The starting design is a 75-residue minibinder that lays its strands and loops against loops and helices of its target, a bacterial cupin type-2 domain-containing protein. All structures and binding outcomes here are computer predictions, not measurements.

Target sequence: MPDRPSCIRSTSAVAEHTHVYPQSDEPMGPVRRIGKEAGLERLGINIQRLPPGTRSSWPHAEENEEEFVYVVSGHVDAWIDGHLHPMAAGDLAAFPAGTGIAHCFINNTEQEAVLLVGGEAPKAGSRIFYPVNPSRRQDMPEAYWWSDVPQRELGEHDGLPDALRERRR

Starting binder: RKERTLTLDVDASASDDDTIEAIKDKLRKAGVDVDDFEVRPDMWGGFFFKSPDVSVFAYPPSVENGIERIAIVVR

In silico complex, binder last:
Amino acid sequence: MPDRPSCIRSTSAVAEHTHVYPQSDEPMGPVRRIGKEAGLERLGINIQRLPPGTRSSWPHAEENEEEFVYVVSGHVDAWIDGHLHPMAAGDLAAFPAGTGIAHCFINNTEQEAVLLVGGEAPKAGSRIFYPVNPSRRQDMPEAYWWSDVPQRELGEHDGLPDALRERRR
Amino acid sequence: RKERTLTLDVDASASDDDTIEAIKDKLRKAGVDVDDFEVRPDMWGGFFFKSPDVSVFAYPPSVENGIERIAIVVR
């Protein structure tokens, strides 16, 4: 049999990276950058692990990059415009570019969750908006802040995992 | 605050360490003192460089034909 071609790969063989926003000590759920490792230039494909009490990112909306998130295993809450929406394995959320729908995914359970995060690879000139983390604006060039994002009503949820909210009280 | 933008092309296969050193070299040639920078990965796959007086953002690259183009913003 021929050797397994390099376009087929085990996701577990791709290194995890844990990221922290500037001026923050909160680690986001670690990410394996599958698409980048495979040389994809127009598609982003990531596996993100969410340990209990972590979230995928700060809540954000993207001007020019479509994104989807599929729950591979476990349970999360999709934070969408300030409201929590439970998701379980097999559920998928998709975000068209330019809508201003702010999102992130929070694991408030006691079990690990795993997400398949996909979409467009980063594009030059794309802008982003953080509706509940305005300090991010100070940590990025003004030209990348989506200042004219479509206005949307926000619910009351602060975007934090429960454990983090309790720790900061 | 006045921002200053530089660009850097690197091989898309370059390691993070090699990319960080190339960014520092570009900054040194532009007159930025990089010896005391705290370097942190940014959420978007780039790097953030900070000292008490200077912030440098190296934003997620666009990749075309195996070349990673990095926007370096000095504030």

Binder Phe57, Tyr59 and Val73 gather around target Pro141, while binder Met43 and Trp44 reach toward target Tyr21 and Ile128, respectively. Salt bridges join binder Asp42 to target Arg136 and binder Glu68 to target Lys36. Each variant mutates the best binder so far, the incumbent, and is compared with it. Mutations carry forward only when a variant becomes the incumbent.

How would you rate arginine 40 to lysine, phenylalanine 57 to tryptophan, glutamate 64 to aspartate and glutamate 68 to lysine, made together? On the target, Arg40 hydrogen-bonds to Ser24, Phe57 covers Asp139 through Pro141, Glu64 grazes Glu41, and Glu68 pairs with Lys36.

Result: Harmful to predicted binding, most likely. Trp57 keeps only target Pro141, and the other new residues find no steady partner. Target Lys36 may repel Lys68, but no mutation can be singled out.

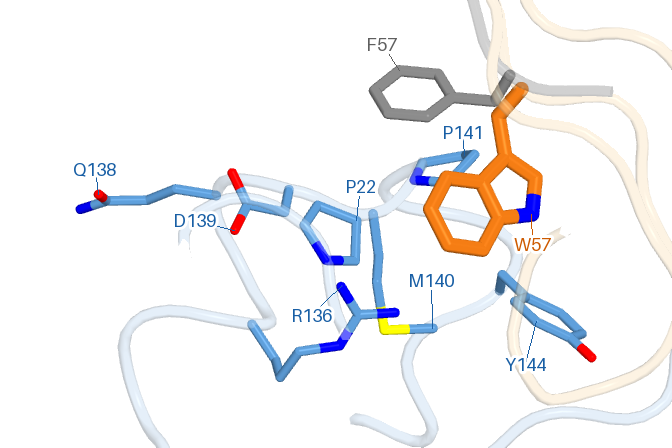
Phenylalanine 57 to tryptophan near target Met140 and Pro141, with the old side chain gray, the new one orange and target residues blue. These views use one predicted model apiece and draw its polar contacts as dashes; only those that persist from model to model count as bonds in the text.

Does binding get worse or better with phenylalanine 57 to tyrosine plus glutamate 68 to alanine? The ring rests on target Asp139 through Pro141, and the glutamate pairs with target Lys36.

Result: Worse, by prediction. Tyr57 retains only target Pro141, and Ala68 cannot form a salt bridge. Either loss may matter, despite new bridges from binder Asp16 to target Arg33 and Lys36.

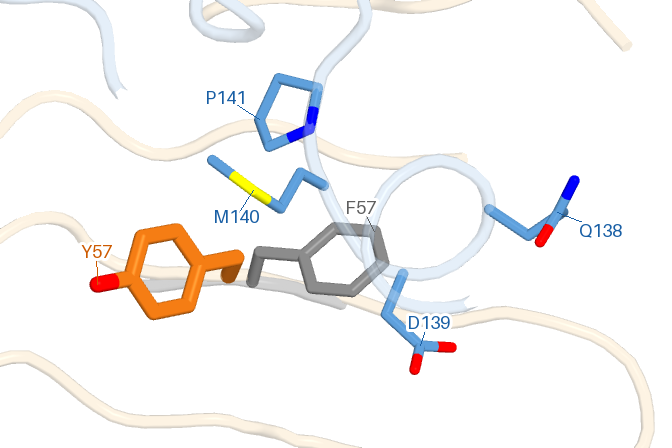
Phenylalanine 57 to tyrosine beside target Gln138 through Pro141.

What is your verdict on phenylalanine 57 to tyrosine alone: tighter, looser or the same? Only the ring covering target Asp139 through Pro141 changes.

Result: Looser, as modelled. The binder cannot be placed reliably, so there are no new contacts to read. The added hydroxyl may sit poorly near the nonpolar target Met140 and Pro141.

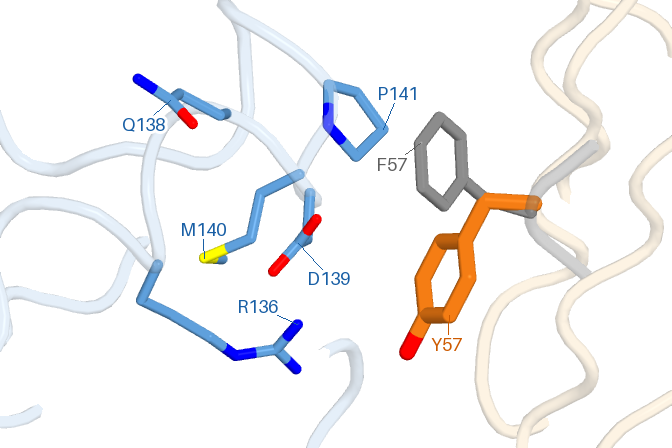
Phenylalanine 57 to tyrosine near target Arg136, Met140 and Pro141.

Which direction does binding move with glutamate 3 to aspartate? This loop residue leans on target Pro141.

Result: Nowhere; predicted binding stays about flat. The shorter Asp3 merely brushes target Glu142, suggesting that the original contact contributes little.

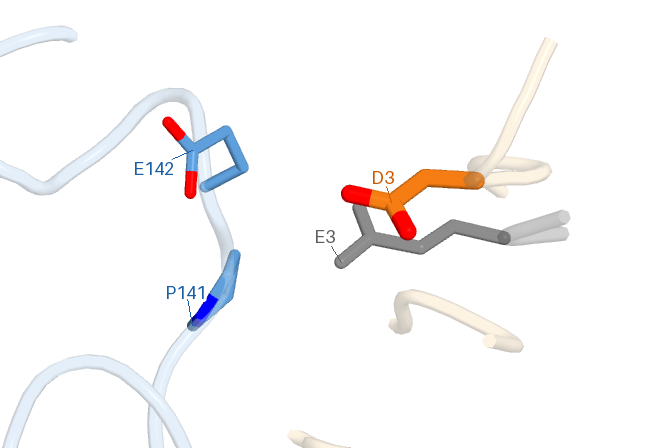
Glutamate 3 to aspartate beside target Pro141 and Glu142.

What effect does proline 60 to leucine have on recognition of the target? Pro60, in the binder's fourth strand, just reaches target Pro122.

Result: Predicted recognition looks essentially the same. Leu60 touches that proline just as lightly, so its extra bulk apparently goes unused.

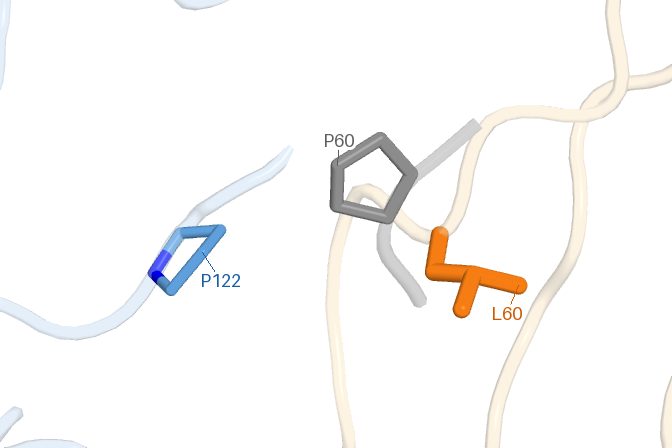
Proline 60 to leucine beside target Pro122.

How would proline 61 to isoleucine plus valine 63 to isoleucine change engagement with the target? In the same strand, Pro61 skims target Pro122 and Val63 rests against target Glu41.

Result: It greatly strengthens predicted engagement, and this variant becomes the incumbent. Ile61 forms a backbone-to-backbone hydrogen bond with target Ala124, while Ile63 stays on target Glu41. Binder Asp16 gains a bridge to target Arg33, and binder Phe57 reaches target Tyr144. Replacing proline supplies a backbone NH and loosens the strand's geometry, a plausible cause, although neither mutation is tested alone.

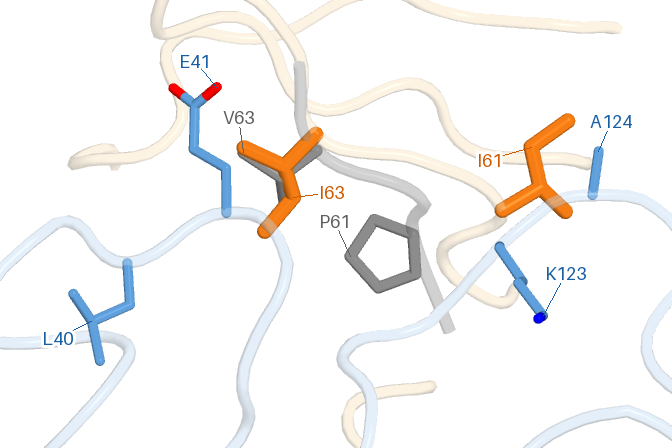
Proline 61 to isoleucine and valine 63 to isoleucine near target Glu41 and Ala124, with the earlier binder laid onto the new pose.

How would you rate alanine 12 to valine with glutamate 64 to aspartate? Ala12 lightly touches target Lys36, as Glu64 does target Glu41.

Result: Neutral for predicted binding, most likely. Val12 settles against target Lys36, but Asp64 lies near the like-charged target Glu41. A small gain and a small cost may cancel, or neither may matter.

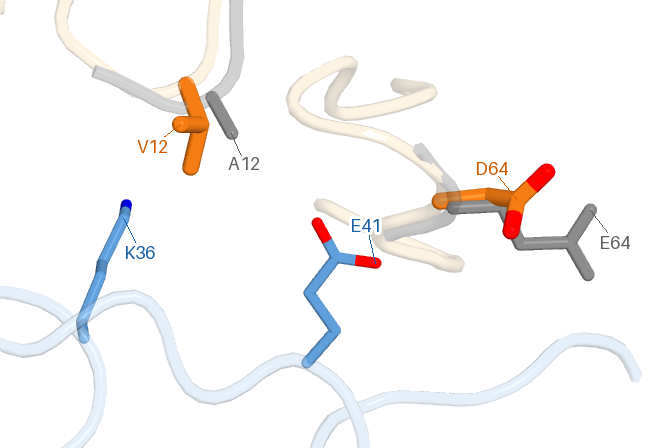
Alanine 12 to valine and glutamate 64 to aspartate near target Lys36 and Glu41.

Does binding get worse or better with aspartate 16 to tyrosine, tyrosine 59 to aspartate, proline 60 to tyrosine and glutamate 68 to aspartate? On the target, Asp16 pairs with Arg33, Tyr59 covers Pro141 and Tyr144, Pro60 meets Pro122, and Glu68 pairs with Lys36.

Result: Far worse, by prediction, and the binder sits differently. Tyr16 lands on target Pro141, Asp59 pairs with target Arg33, Tyr60 meets target Val20 and Pro22, and Asp68 grazes target Gln23. Disturbing aromatic packing and salt bridges together probably undermines the earlier arrangement.

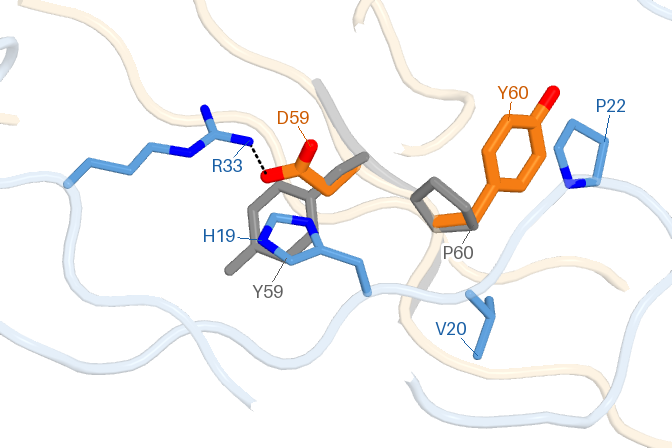
Tyrosine 59 to aspartate and proline 60 to tyrosine near target Val20 and Arg33, with the earlier binder laid onto the new pose.

What is your verdict on aspartate 42 to asparagine: tighter, looser or the same? Asp42, in the second strand, forms a salt bridge with target Arg136.

Result: Looser, as computed. Asn42 instead makes a backbone hydrogen bond with target His19, and binder Trp44 and Phe57 lose some packing. The side chains are similar in size, so losing the charge pair with nothing to compensate is the likely cost.

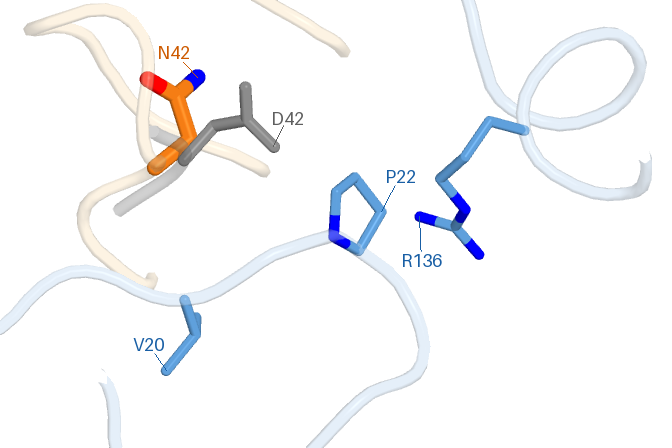
Aspartate 42 to asparagine near target Val20, Pro22 and Arg136.

Which direction does binding move with arginine 40 to glutamate, phenylalanine 48 to tryptophan, tyrosine 59 to leucine and isoleucine 61 to valine? On the target, Arg40 bonds to the backbone of Tyr21 and Ser24, Phe48 meets Pro22, Tyr59 covers Pro141 and Tyr144, and Ile61 bonds to Ala124.

Result: Sharply downward, in the prediction. Glu40 and Leu59 lose steady contact, although Trp48 adds target Asp139 and Val61 bonds to the backbone of target Lys123. Glutamate cannot donate arginine's hydrogen bonds, which may explain part of the drop.

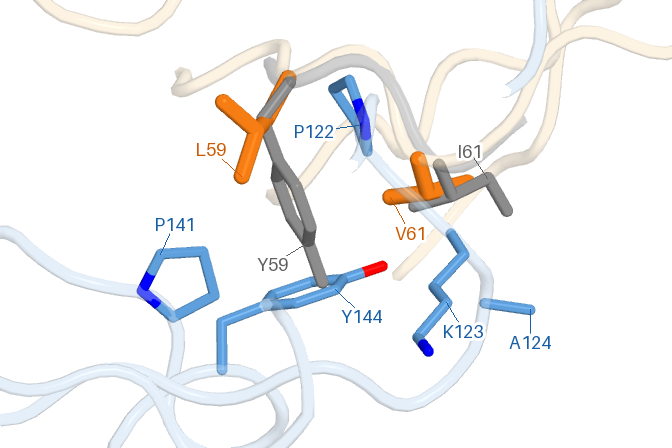
Isoleucine 61 to valine and tyrosine 59 to leucine near target Lys123, Ala124 and Tyr144.

What effect does alanine 12 to tyrosine have on recognition? From its loop, Ala12 scarcely reaches target Lys36.

Result: Predicted recognition improves, making this the incumbent. Tyr12 lies against target Lys36, Gly39 and Glu41 and hydrogen-bonds to the backbone of target Leu40. A long ring with a polar tip seems to span a gap that alanine cannot, outweighing the loss of binder Glu68's salt bridge.

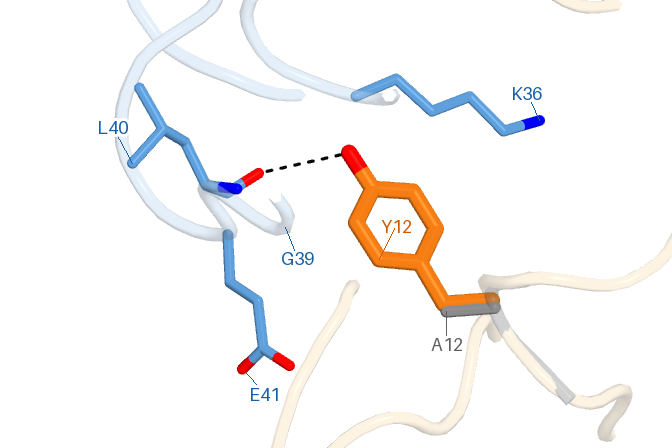
Alanine 12 to tyrosine beside target Lys36, Gly39, Leu40 and Glu41.

How would phenylalanine 57 to histidine, isoleucine 63 to phenylalanine, glycine 66 to methionine and arginine 75 to lysine change engagement? Phe57 covers the patch around target Pro141, Ile63 and Gly66 contact target Glu41, and Arg75 bonds to the backbone of target Gln138 through Met140.

Result: They greatly weaken predicted engagement, and no reliable placement emerges. Contacts therefore cannot explain the loss, though a more polar ring at 57 or crowding at 63 and 66 could contribute.

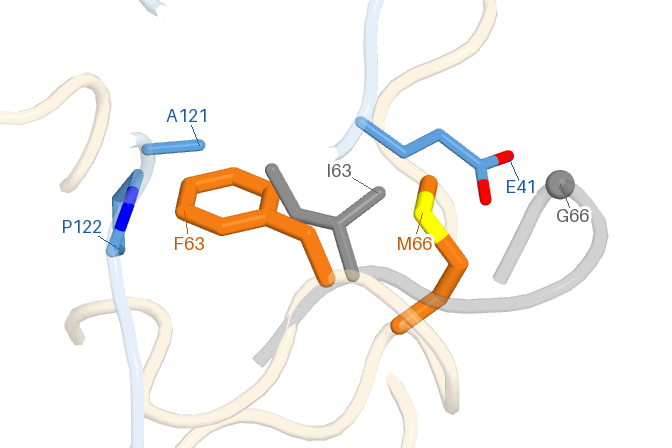
Isoleucine 63 to phenylalanine and glycine 66 to methionine near target Glu41, Ala121 and Pro122, with the variant laid onto the earlier pose.

How would you rate arginine 1 to isoleucine, aspartate 42 to methionine, phenylalanine 48 to leucine and arginine 75 to leucine? Arg1 has no steady partner, Asp42 pairs with target Arg136, Phe48 meets target Pro22 and Asp139, and Arg75 bonds to target Gln138 through Met140.

Result: Neutral for predicted binding, most likely. Ile1 and Met42 only skim the target, Leu48 keeps the ring's partners, and Leu75 lies along target Asp139 through Pro141. That packing and a new bridge from binder Lys50 to target Asp139 may offset the lost polar contacts.

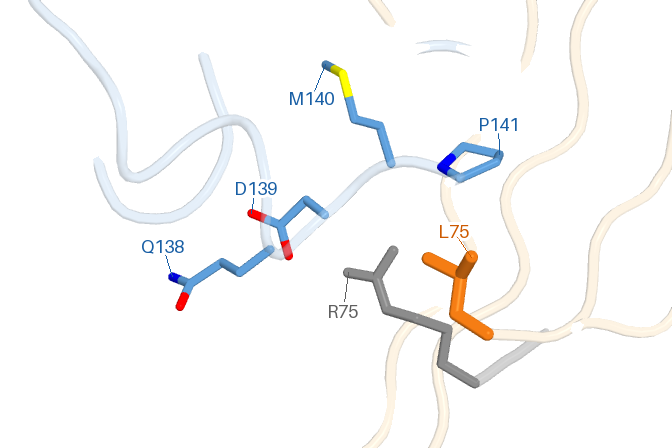
Arginine 75 to leucine beside target Gln138 through Pro141.

Does binding get worse or better with proline 41 to serine, aspartate 42 to asparagine, phenylalanine 48 to glutamate and tyrosine 59 to lysine? On the target, Pro41 brushes His19 and Val20, Asp42 pairs with Arg136, Phe48 meets Pro22 and Asp139, and Tyr59 covers Pro141 and Tyr144.

Result: Better, by prediction, and this variant becomes the incumbent. Glu48 takes over the bridge to target Arg136, plausibly covering for the uncharged Asn42. Ser41 makes a backbone hydrogen bond with target His19, and Lys59 rests against target Tyr144. Their separate contributions remain unknown.

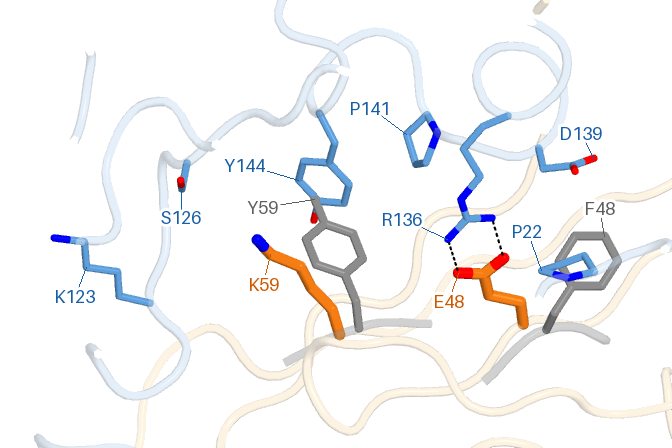
Tyrosine 59 to lysine and phenylalanine 48 to glutamate near target Arg136 and Tyr144.

What is your verdict on arginine 75 to lysine: tighter, looser or the same? Arg75 now hydrogen-bonds to the backbone of target Gln138.

Result: About the same, as modelled. Lys75 bonds to the backbone of target Gln138 and Met140, so either long, positive side chain appears to serve.

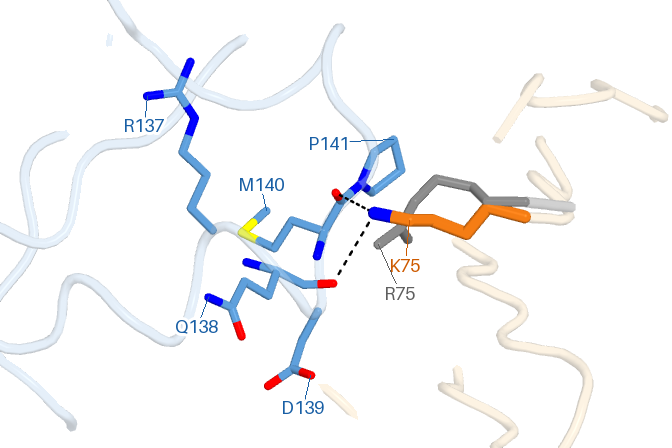
Arginine 75 to lysine beside target Gln138 and Met140.

The best design overall carries Tyr12, Ser41, Asn42, Glu48, Lys59, Ile61 and Ile63. It is predicted to bind far better than the start, with a confidently modelled interface.

Final binder: RKERTLTLDVDYSASDDDTIEAIKDKLRKAGVDVDDFEVRSNMWGGFEFKSPDVSVFAKPISIENGIERIAIVVR

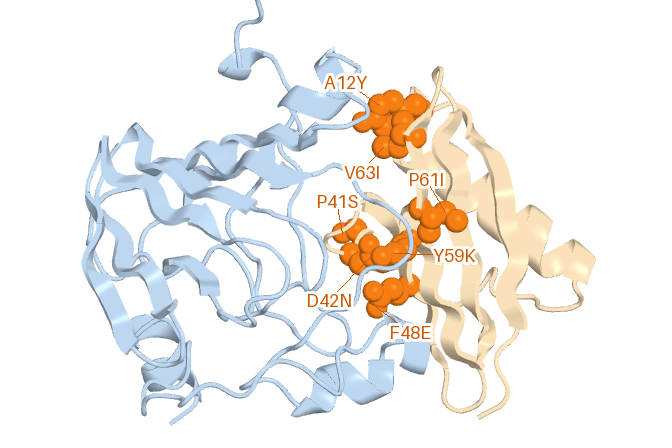
The final complex, with the target pale blue, the binder pale orange and side chains that differ from the start as orange spheres.

Against this target, the predictions favor phenylalanine at binder position 57, over target Met140, Pro141 and Tyr144, and tyrosine at 12, against target Lys36 and the following loop. They favor isoleucines at 61 and 63 as a pair, with the backbone at 61 free to bond to target Ala124. Among polar contacts, they favor an acid at 42 or 48 facing target Arg136 and, less certainly, arginine at 40 donating hydrogen bonds to the target backbone.

Binder positions 3, 60 and 75 tolerate the single mutations tried. The predictions argue against tyrosine at 57 and against dropping the bridge to target Arg136 without compensation. On the weaker evidence of combined mutations, they also discourage tryptophan or histidine at 57, an acid at 40 or 59, and bulky replacements for binder Ile63 and Gly66.